# Design review: a minibinder against a halobacterial HTH domain protein

The starting design is a 78-residue minibinder that lays its third strand along a strand of the target, a helix-turn-helix (HTH) domain protein from Halobacteria. The loop and helix that follow rest against the target's neighbouring helices.

Target sequence: MSAELHRNDPTRTTQRDTATPGDCEAVLAALEDPDCRALLEATTDEALTAQELTERCDIPRSTTYRKVEQLTDAGLLEERVRISTNGKHASEYRRTFDDVTISLCESEGVTVGISRATASPATGD

Starting design: GPDNKILEEFILDFYNDGKLTGRVTIDFYKKKVTFTIIPSSNKRMDKVFEIIKKLIKNGLSKKNREQAKKEIKEIKAQ

Co-folded model of the target and the binder:
């Protein structure tokens, strides 16, 4: 949580509690699915290709590709290009978030937020 | 009073072989459920999702909250 002593900096990038609105149904469906949870757990600290995920999570290859796409579409995984030392390209995937929050506020209905804890320190003069 | 937050917040930690593999916070005061560590394979997590789905479907009436709290306490006692 950032303490704000000024409000005139339009370029401030503090995003500690900035949540990306998620599709509540899609996020809940993913979190209820043991395969999706395993894929998210495996990508918490590292980015992995679909092949690596298939092997580590003991999930069939076709299922892995489908569920990685599902998770990416829900905003729970992000896709990057991995370039190996031989110049070959492959997609790799990493979990996007530190927290998923479901809000149950009666006046606003059910919403889902996907957030990560980030802070850009103001180290300027 | 306005500081009853501790009595309305439930933290469920899940362990496998001594390692923390899941954490869910259910906060009835803030009306939020937060998944901080996504558990991969734990039967108790399925029960937690059942509670959450009922709260989403049926709402946070006093009766529903008290039932959910009872079920949460049963999960913690196991």

Backbone hydrogen bonds pair binder Lys31, Val33 and Phe35 with target Leu104, Ile102 and Val100, respectively. The binder's helix covers target Leu31, Leu104 and Val110 and forms salt bridges with target Glu32 and Arg37.

All structures and binding changes here are computed, not measured. Each mutant is built on and compared with the template, the best design so far. Residues belong to the binder unless labelled as the target's.

## Phenylalanine 35 to isoleucine, proline 39 to aspartate, aspartate 46 to leucine, leucine 60 to phenylalanine

Strand residue Phe35 touches target Leu31, Val100 and Ile102. The Pro39 backbone and Asp46 engage target Arg37, and Leu60 meets target Leu104. Together, the replacements seem to diminish predicted affinity.

Ile35 packs only against target Leu31, Leu46 gives up the salt bridge, and Asp39 sits near the like charge of target Glu41. Any of these could contribute.

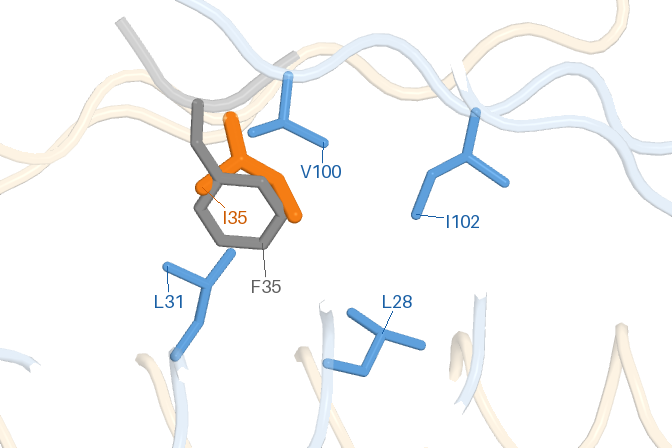
Phenylalanine 35 to isoleucine beside target Leu28, Leu31, Val100 and Ile102, with the old side chain gray, the new one orange and target residues blue. These views use one predicted model apiece and draw its polar contacts as dashes; the text goes by what most predictions agree on, which may be fewer bonds.

## Lysine 32 to isoleucine, aspartate 46 to proline, phenylalanine 49 to arginine, lysine 53 to glutamate

Lys32 touches target Thr101. On the helix, Asp46 and Lys53 pair with target Arg37 and Glu32, while Phe49 covers target Leu31 and Glu32. This mutant is predicted to associate far less readily.

No reliable placement emerges. Plausibly, Arg49 brings charge onto a hydrophobic patch and Glu53 repels target Glu32.

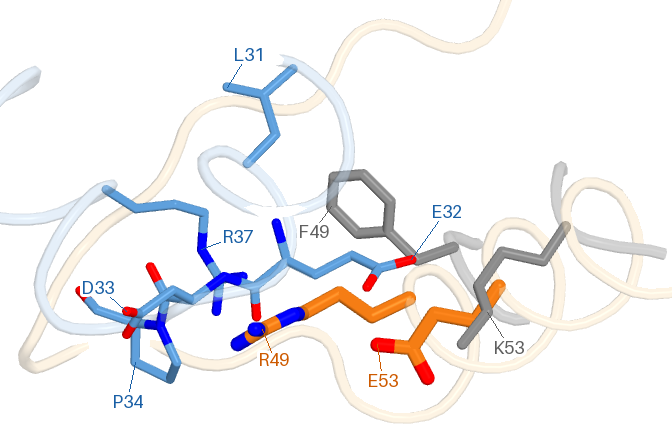
Phenylalanine 49 to arginine and lysine 53 to glutamate, superimposed on the template's pose near target Leu31, Glu32 and Arg37.

## Leucine 60 to isoleucine

Leu60, in the loop after the helix, leans on target Leu104. The computed effect of this replacement is roughly neutral.

Ile60 keeps that contact and adds a backbone hydrogen bond to target Glu106. The two isomers probably offer similar hydrophobic cover.

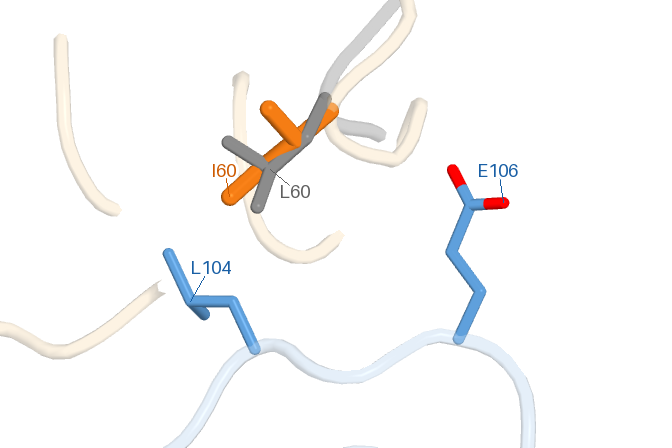
Leucine 60 to isoleucine beside target Leu104 and Glu106.

## Phenylalanine 35 to tyrosine

The Phe35 ring lies among target Leu31, Val100 and Ile102. With a hydroxyl added, predicted binding holds about steady.

Tyr35 stops packing against target Val100 but keeps the other contacts, and Phe49 reaches target Arg37. Either ring appears to fit.

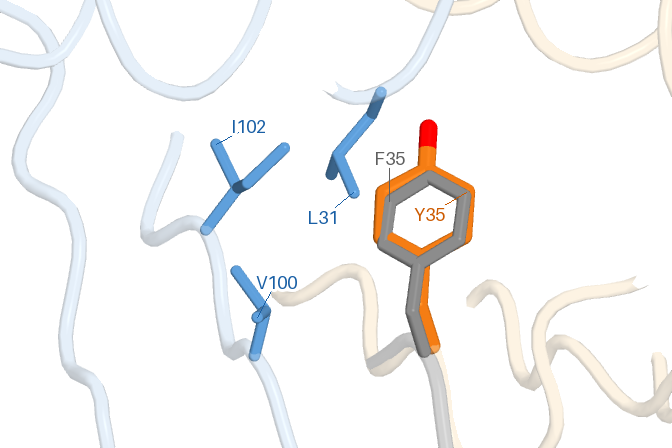
Phenylalanine 35 to tyrosine among target Leu31, Val100 and Ile102.

## Lysine 31 to methionine

Lys31, just before the pairing strand, touches target Leu104 and Cys105. Incorporating methionine is not expected to alter affinity appreciably.

Met31 loses target Cys105 but keeps the backbone bond to target Leu104, suggesting that the charge matters little in this pose.

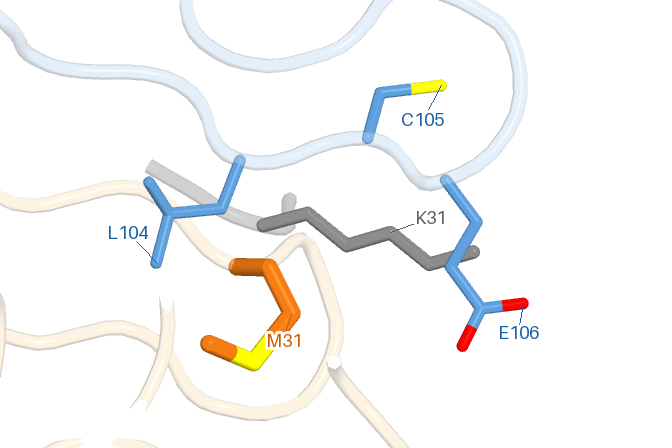
Lysine 31 to methionine beside target Leu104, Cys105 and Glu106.

## Aspartate 46 to proline

Asp46, early in the helix, forms a salt bridge with target Arg37. Proline seems to enhance modelled affinity, and this mutant becomes the template.

Pro46 makes no lasting contact and Phe35 loses target Ile102, so the contacts do not explain the gain. Proline may stiffen the start of the helix.

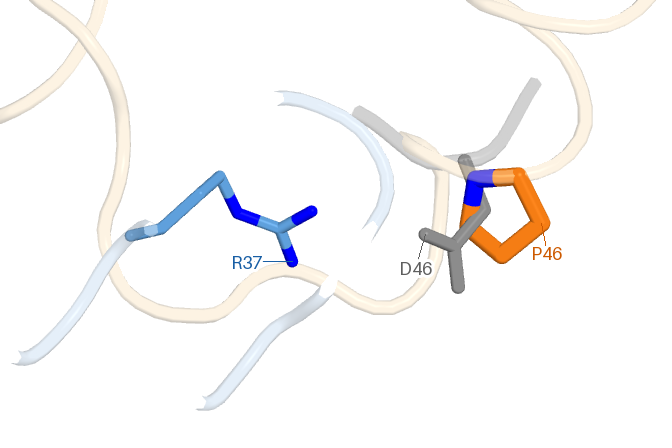
Aspartate 46 to proline near target Arg37.

## Threonine 34 to tyrosine, phenylalanine 35 to glutamine, isoleucine 38 to methionine, proline 39 to glutamine

Thr34 touches target Asp99, Phe35 covers target Leu31 and Val100, and Ile38 meets target Leu31, Arg37 and Phe97. The Pro39 backbone bonds to target Arg37. The mutant is expected to bind much less readily.

Its position on the target is uncertain. Polar Gln35 may suit the hydrophobic patch poorly, although no replacement is isolated here.

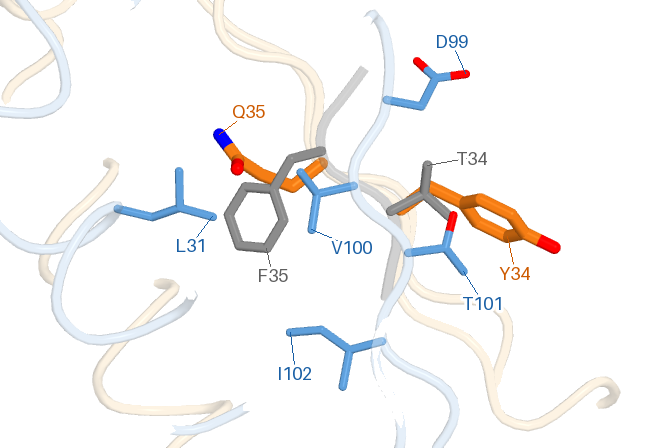
Phenylalanine 35 to glutamine and threonine 34 to tyrosine, superimposed on the template's pose near target Leu31 and Asp99 through Ile102.

## Threonine 36 to tyrosine

Thr36, on the pairing strand, grazes target Asp98 and Asp99. The predicted effect of tyrosine is about neutral.

Tyr36 rests on target Asp99 and Thr34 gains a hydrogen bond to target Thr101, while Phe35 loses packing against target Val100. These changes may cancel.

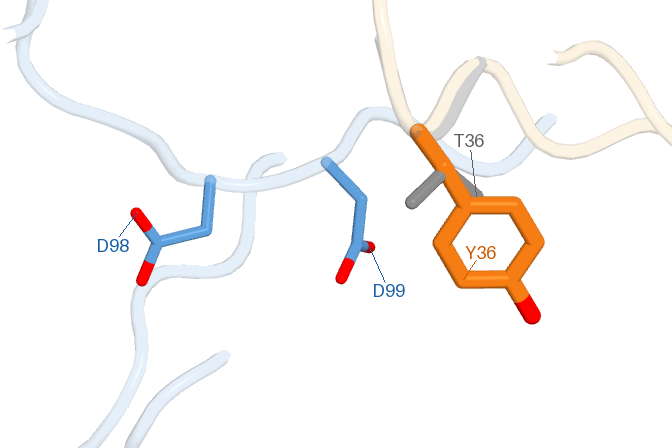
Threonine 36 to tyrosine near target Asp98 and Asp99, with the template superimposed on the new pose.

## Isoleucine 56 to tryptophan

Ile56, late in the helix, touches target Val110. With tryptophan, predicted binding improves, and Trp56 joins Pro46 in the template.

The large ring spans target Glu25, Leu28, Leu104 and Val110. The binder also slides two residues along the target strand, so Lys31, Val33 and Phe35 now pair with target Glu106, Leu104 and Ile102. Broader packing, this shifted register or both could account for the gain.

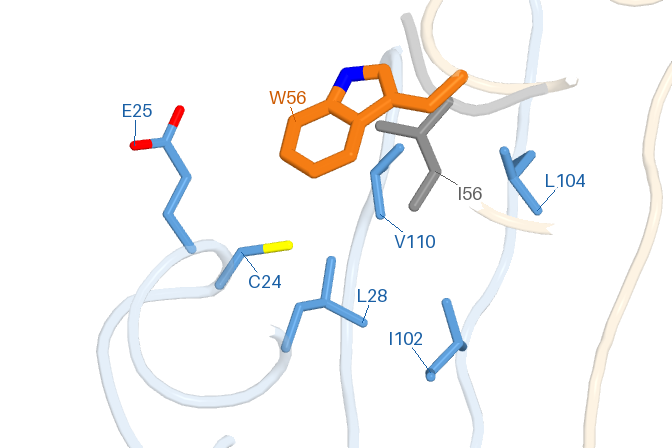
Isoleucine 56 to tryptophan among target Glu25, Leu28, Leu104 and Val110.

## Methionine 45 to glycine

Helix residue Met45 lies against target Arg37. Incorporating glycine is expected to reduce affinity sharply.

Gly45 scarcely reaches that arginine, and Ser41 loses target Ala38. Removing the side chain likely costs both packing and helix stability.

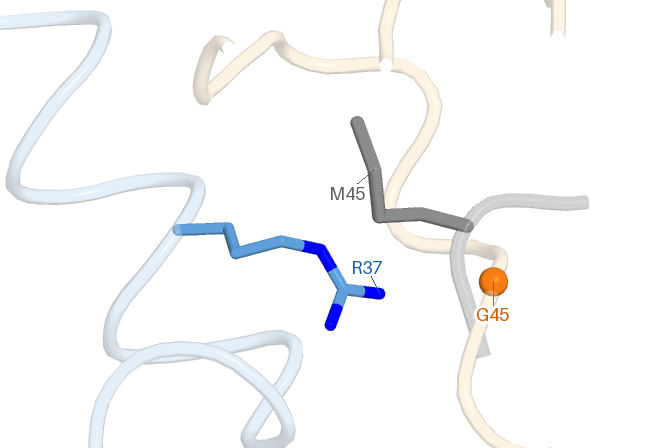
Methionine 45 to glycine near target Arg37.

## Serine 41 to valine, proline 46 to aspartate, phenylalanine 49 to methionine, tryptophan 56 to arginine

Loop residue Ser41 touches target Ala38 and hydrogen-bonds to target Glu41. Pro46 now meets target Arg37, Phe49 covers target Leu31 and Glu32, and Trp56 fills the patch around target Leu28. The combination seems to diminish computed affinity greatly.

The original register returns. Asp46 restores its salt bridge and Met49 keeps the ring's partners, but Val41 loses contact. Arg56 bonds to the target backbone while placing charge beside target Leu28 and Leu104. Val41 and Arg56 are the likelier causes, though neither is tested alone.

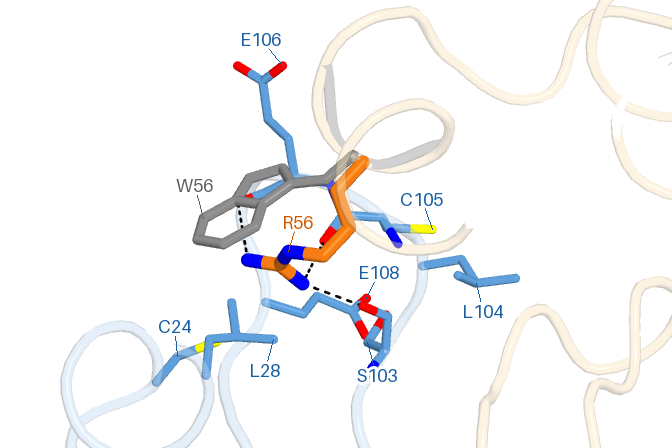
Tryptophan 56 to arginine near target Leu28 and Ser103 through Glu106.

## Isoleucine 38 to histidine

In the shifted pose, Ile38 only brushes target Arg95, Asp98 and Asp99. The histidine mutant is modelled as associating far less readily.

His38 bonds to the backbone of target Asp98, but Lys31 loses its backbone bond to target Glu106 and Pro46 leaves target Arg37. Isoleucine, which favors strands, may help keep this segment aligned.

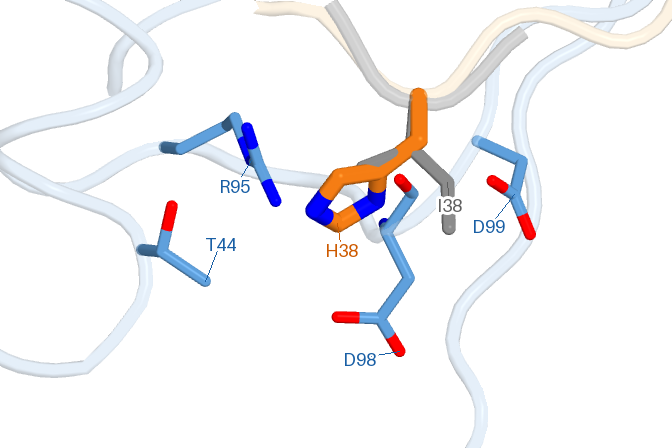
Isoleucine 38 to histidine near target Thr44, Arg95, Asp98 and Asp99.

## Threonine 21 to lysine

Thr21, on the second strand, sits against target Glu41. The effect of lysine on predicted binding is a large reduction.

Despite its complementary charge, Lys21 finds no stable partner, and the strand slips back toward its original register. A compact side chain probably fits better.

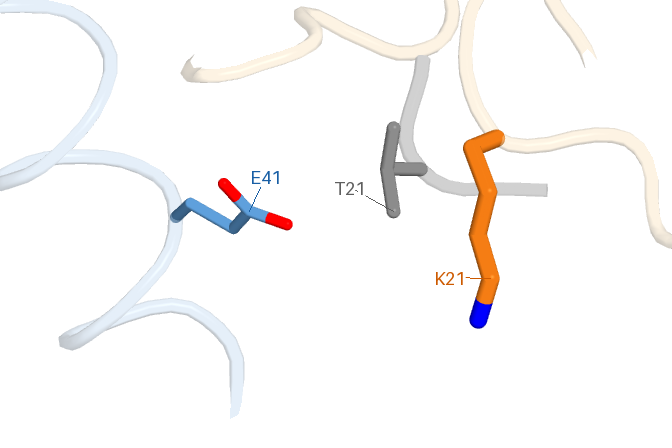
Threonine 21 to lysine near target Glu41.

## Phenylalanine 49 to tyrosine

Phe49 reaches from the helix to target Leu31 and Glu32. With tyrosine, modelled binding deteriorates.

Tyr49 keeps both partners, but Pro39 loses target Leu40 and Ser41 loses target Ala38. Accommodating the hydroxyl may nudge the loop away.

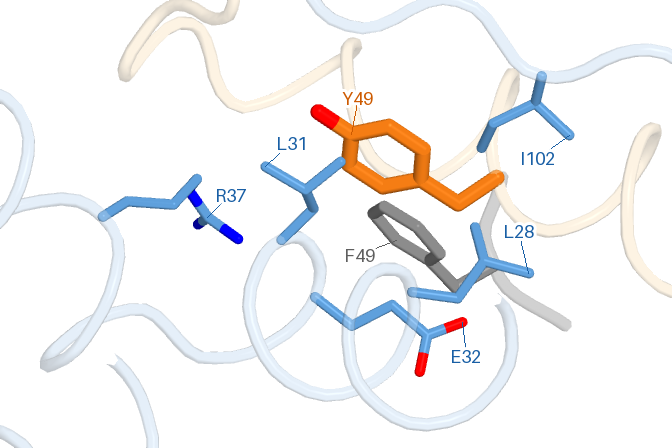
Phenylalanine 49 to tyrosine among target Leu28, Leu31, Glu32, Arg37 and Ile102.

## Serine 40 to glutamate

Loop residue Ser40 makes a backbone hydrogen bond to target Arg37. Incorporating glutamate is predicted to reduce affinity substantially.

Glu40 keeps that bond, yet the strand returns to its original register. The local contact does not explain this, but a longer, charged side chain may fit the shifted loop poorly.

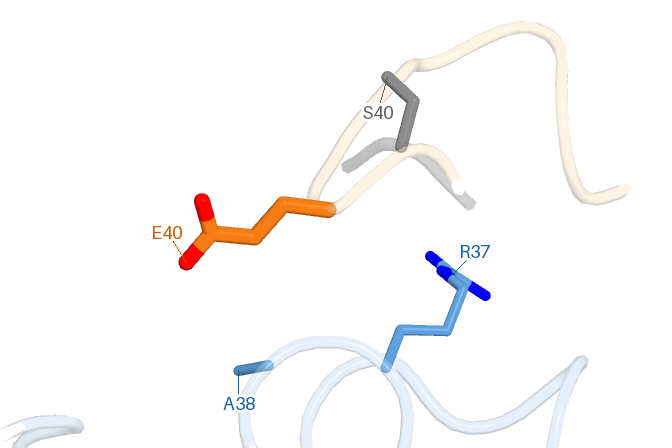
Serine 40 to glutamate near target Arg37 and Ala38, with the template superimposed on the new pose.

## Aspartate 27 to arginine, proline 46 to aspartate, phenylalanine 49 to methionine, tryptophan 56 to isoleucine

Asp27, on the second strand, has no consistent target partner. Pro46 touches target Arg37, Phe49 covers target Leu31 and Glu32, and Trp56 spans target Glu25, Leu28, Leu104 and Val110. These replacements seem to enhance predicted affinity, and all are carried forward.

Asp46 regains its salt bridge, Met49 keeps the ring's partners, and Ile56 touches target Leu104 and Val110. The shifted register survives without tryptophan, with Thr34 meeting target Ser103 and Thr36 bonding to target Thr101. Arg27 makes no lasting contact but may attract the acidic target from a distance. No single replacement can take the credit.

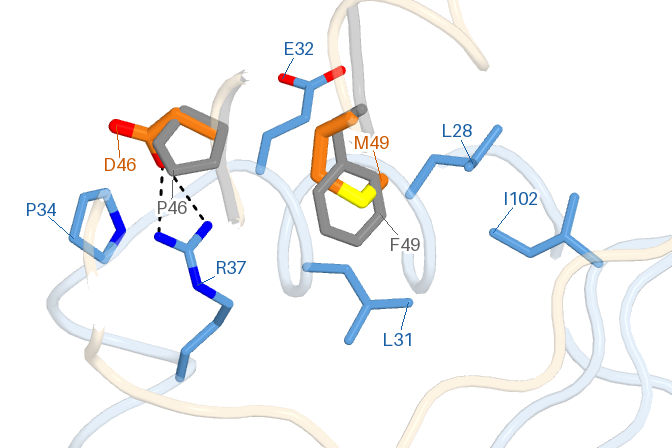
Phenylalanine 49 to methionine and proline 46 to aspartate near target Leu31, Glu32 and Arg37.

## The resulting design

This last mutant is the best overall and is predicted to bind far better than the start, with a confidently modelled interface. Because positions 46 and 56 have reverted, its only net replacements are aspartate 27 to arginine and phenylalanine 49 to methionine.

Final design: GPDNKILEEFILDFYNDGKLTGRVTIRFYKKKVTFTIIPSSNKRMDKVMEIIKKLIKNGLSKKNREQAKKEIKEIKAQ

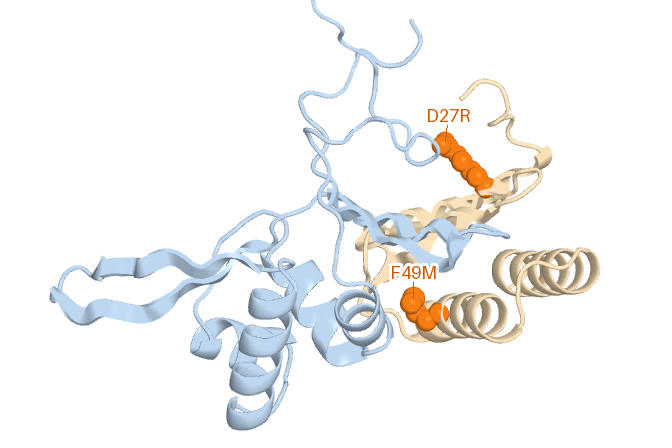
The final complex, with the target pale blue, the binder pale orange and side chains that differ from the start as orange spheres.

## What this target wants

The predictions favor a strand that pairs binder positions 31, 33, 35 and 37 with target Glu106, Leu104, Ile102 and Val100. Beside it, hydrophobic Pro39, Met49, Ile52, Leu55, Ile56 and Leu60 cover the target's nonpolar surface. Asp46 and Lys53 complement target Arg37 and Glu32, although proline also serves at 46. Met45 supplies packing against target Arg37, and compact, polar Asn16, Thr21 and Ser41 meet target Glu41.

Positions 31, 35, 36 and 60 tolerate the single replacements tried in the original register. The predictions disfavor long charged side chains at 21 and 40, histidine at 38, glycine at 45 and tyrosine at 49. Less certainly, since they appear only in combinations, they disfavor arginine on the hydrophobic face at 49 or 56. Strand register deserves watching, because every mutant that slips back is predicted to bind far more weakly.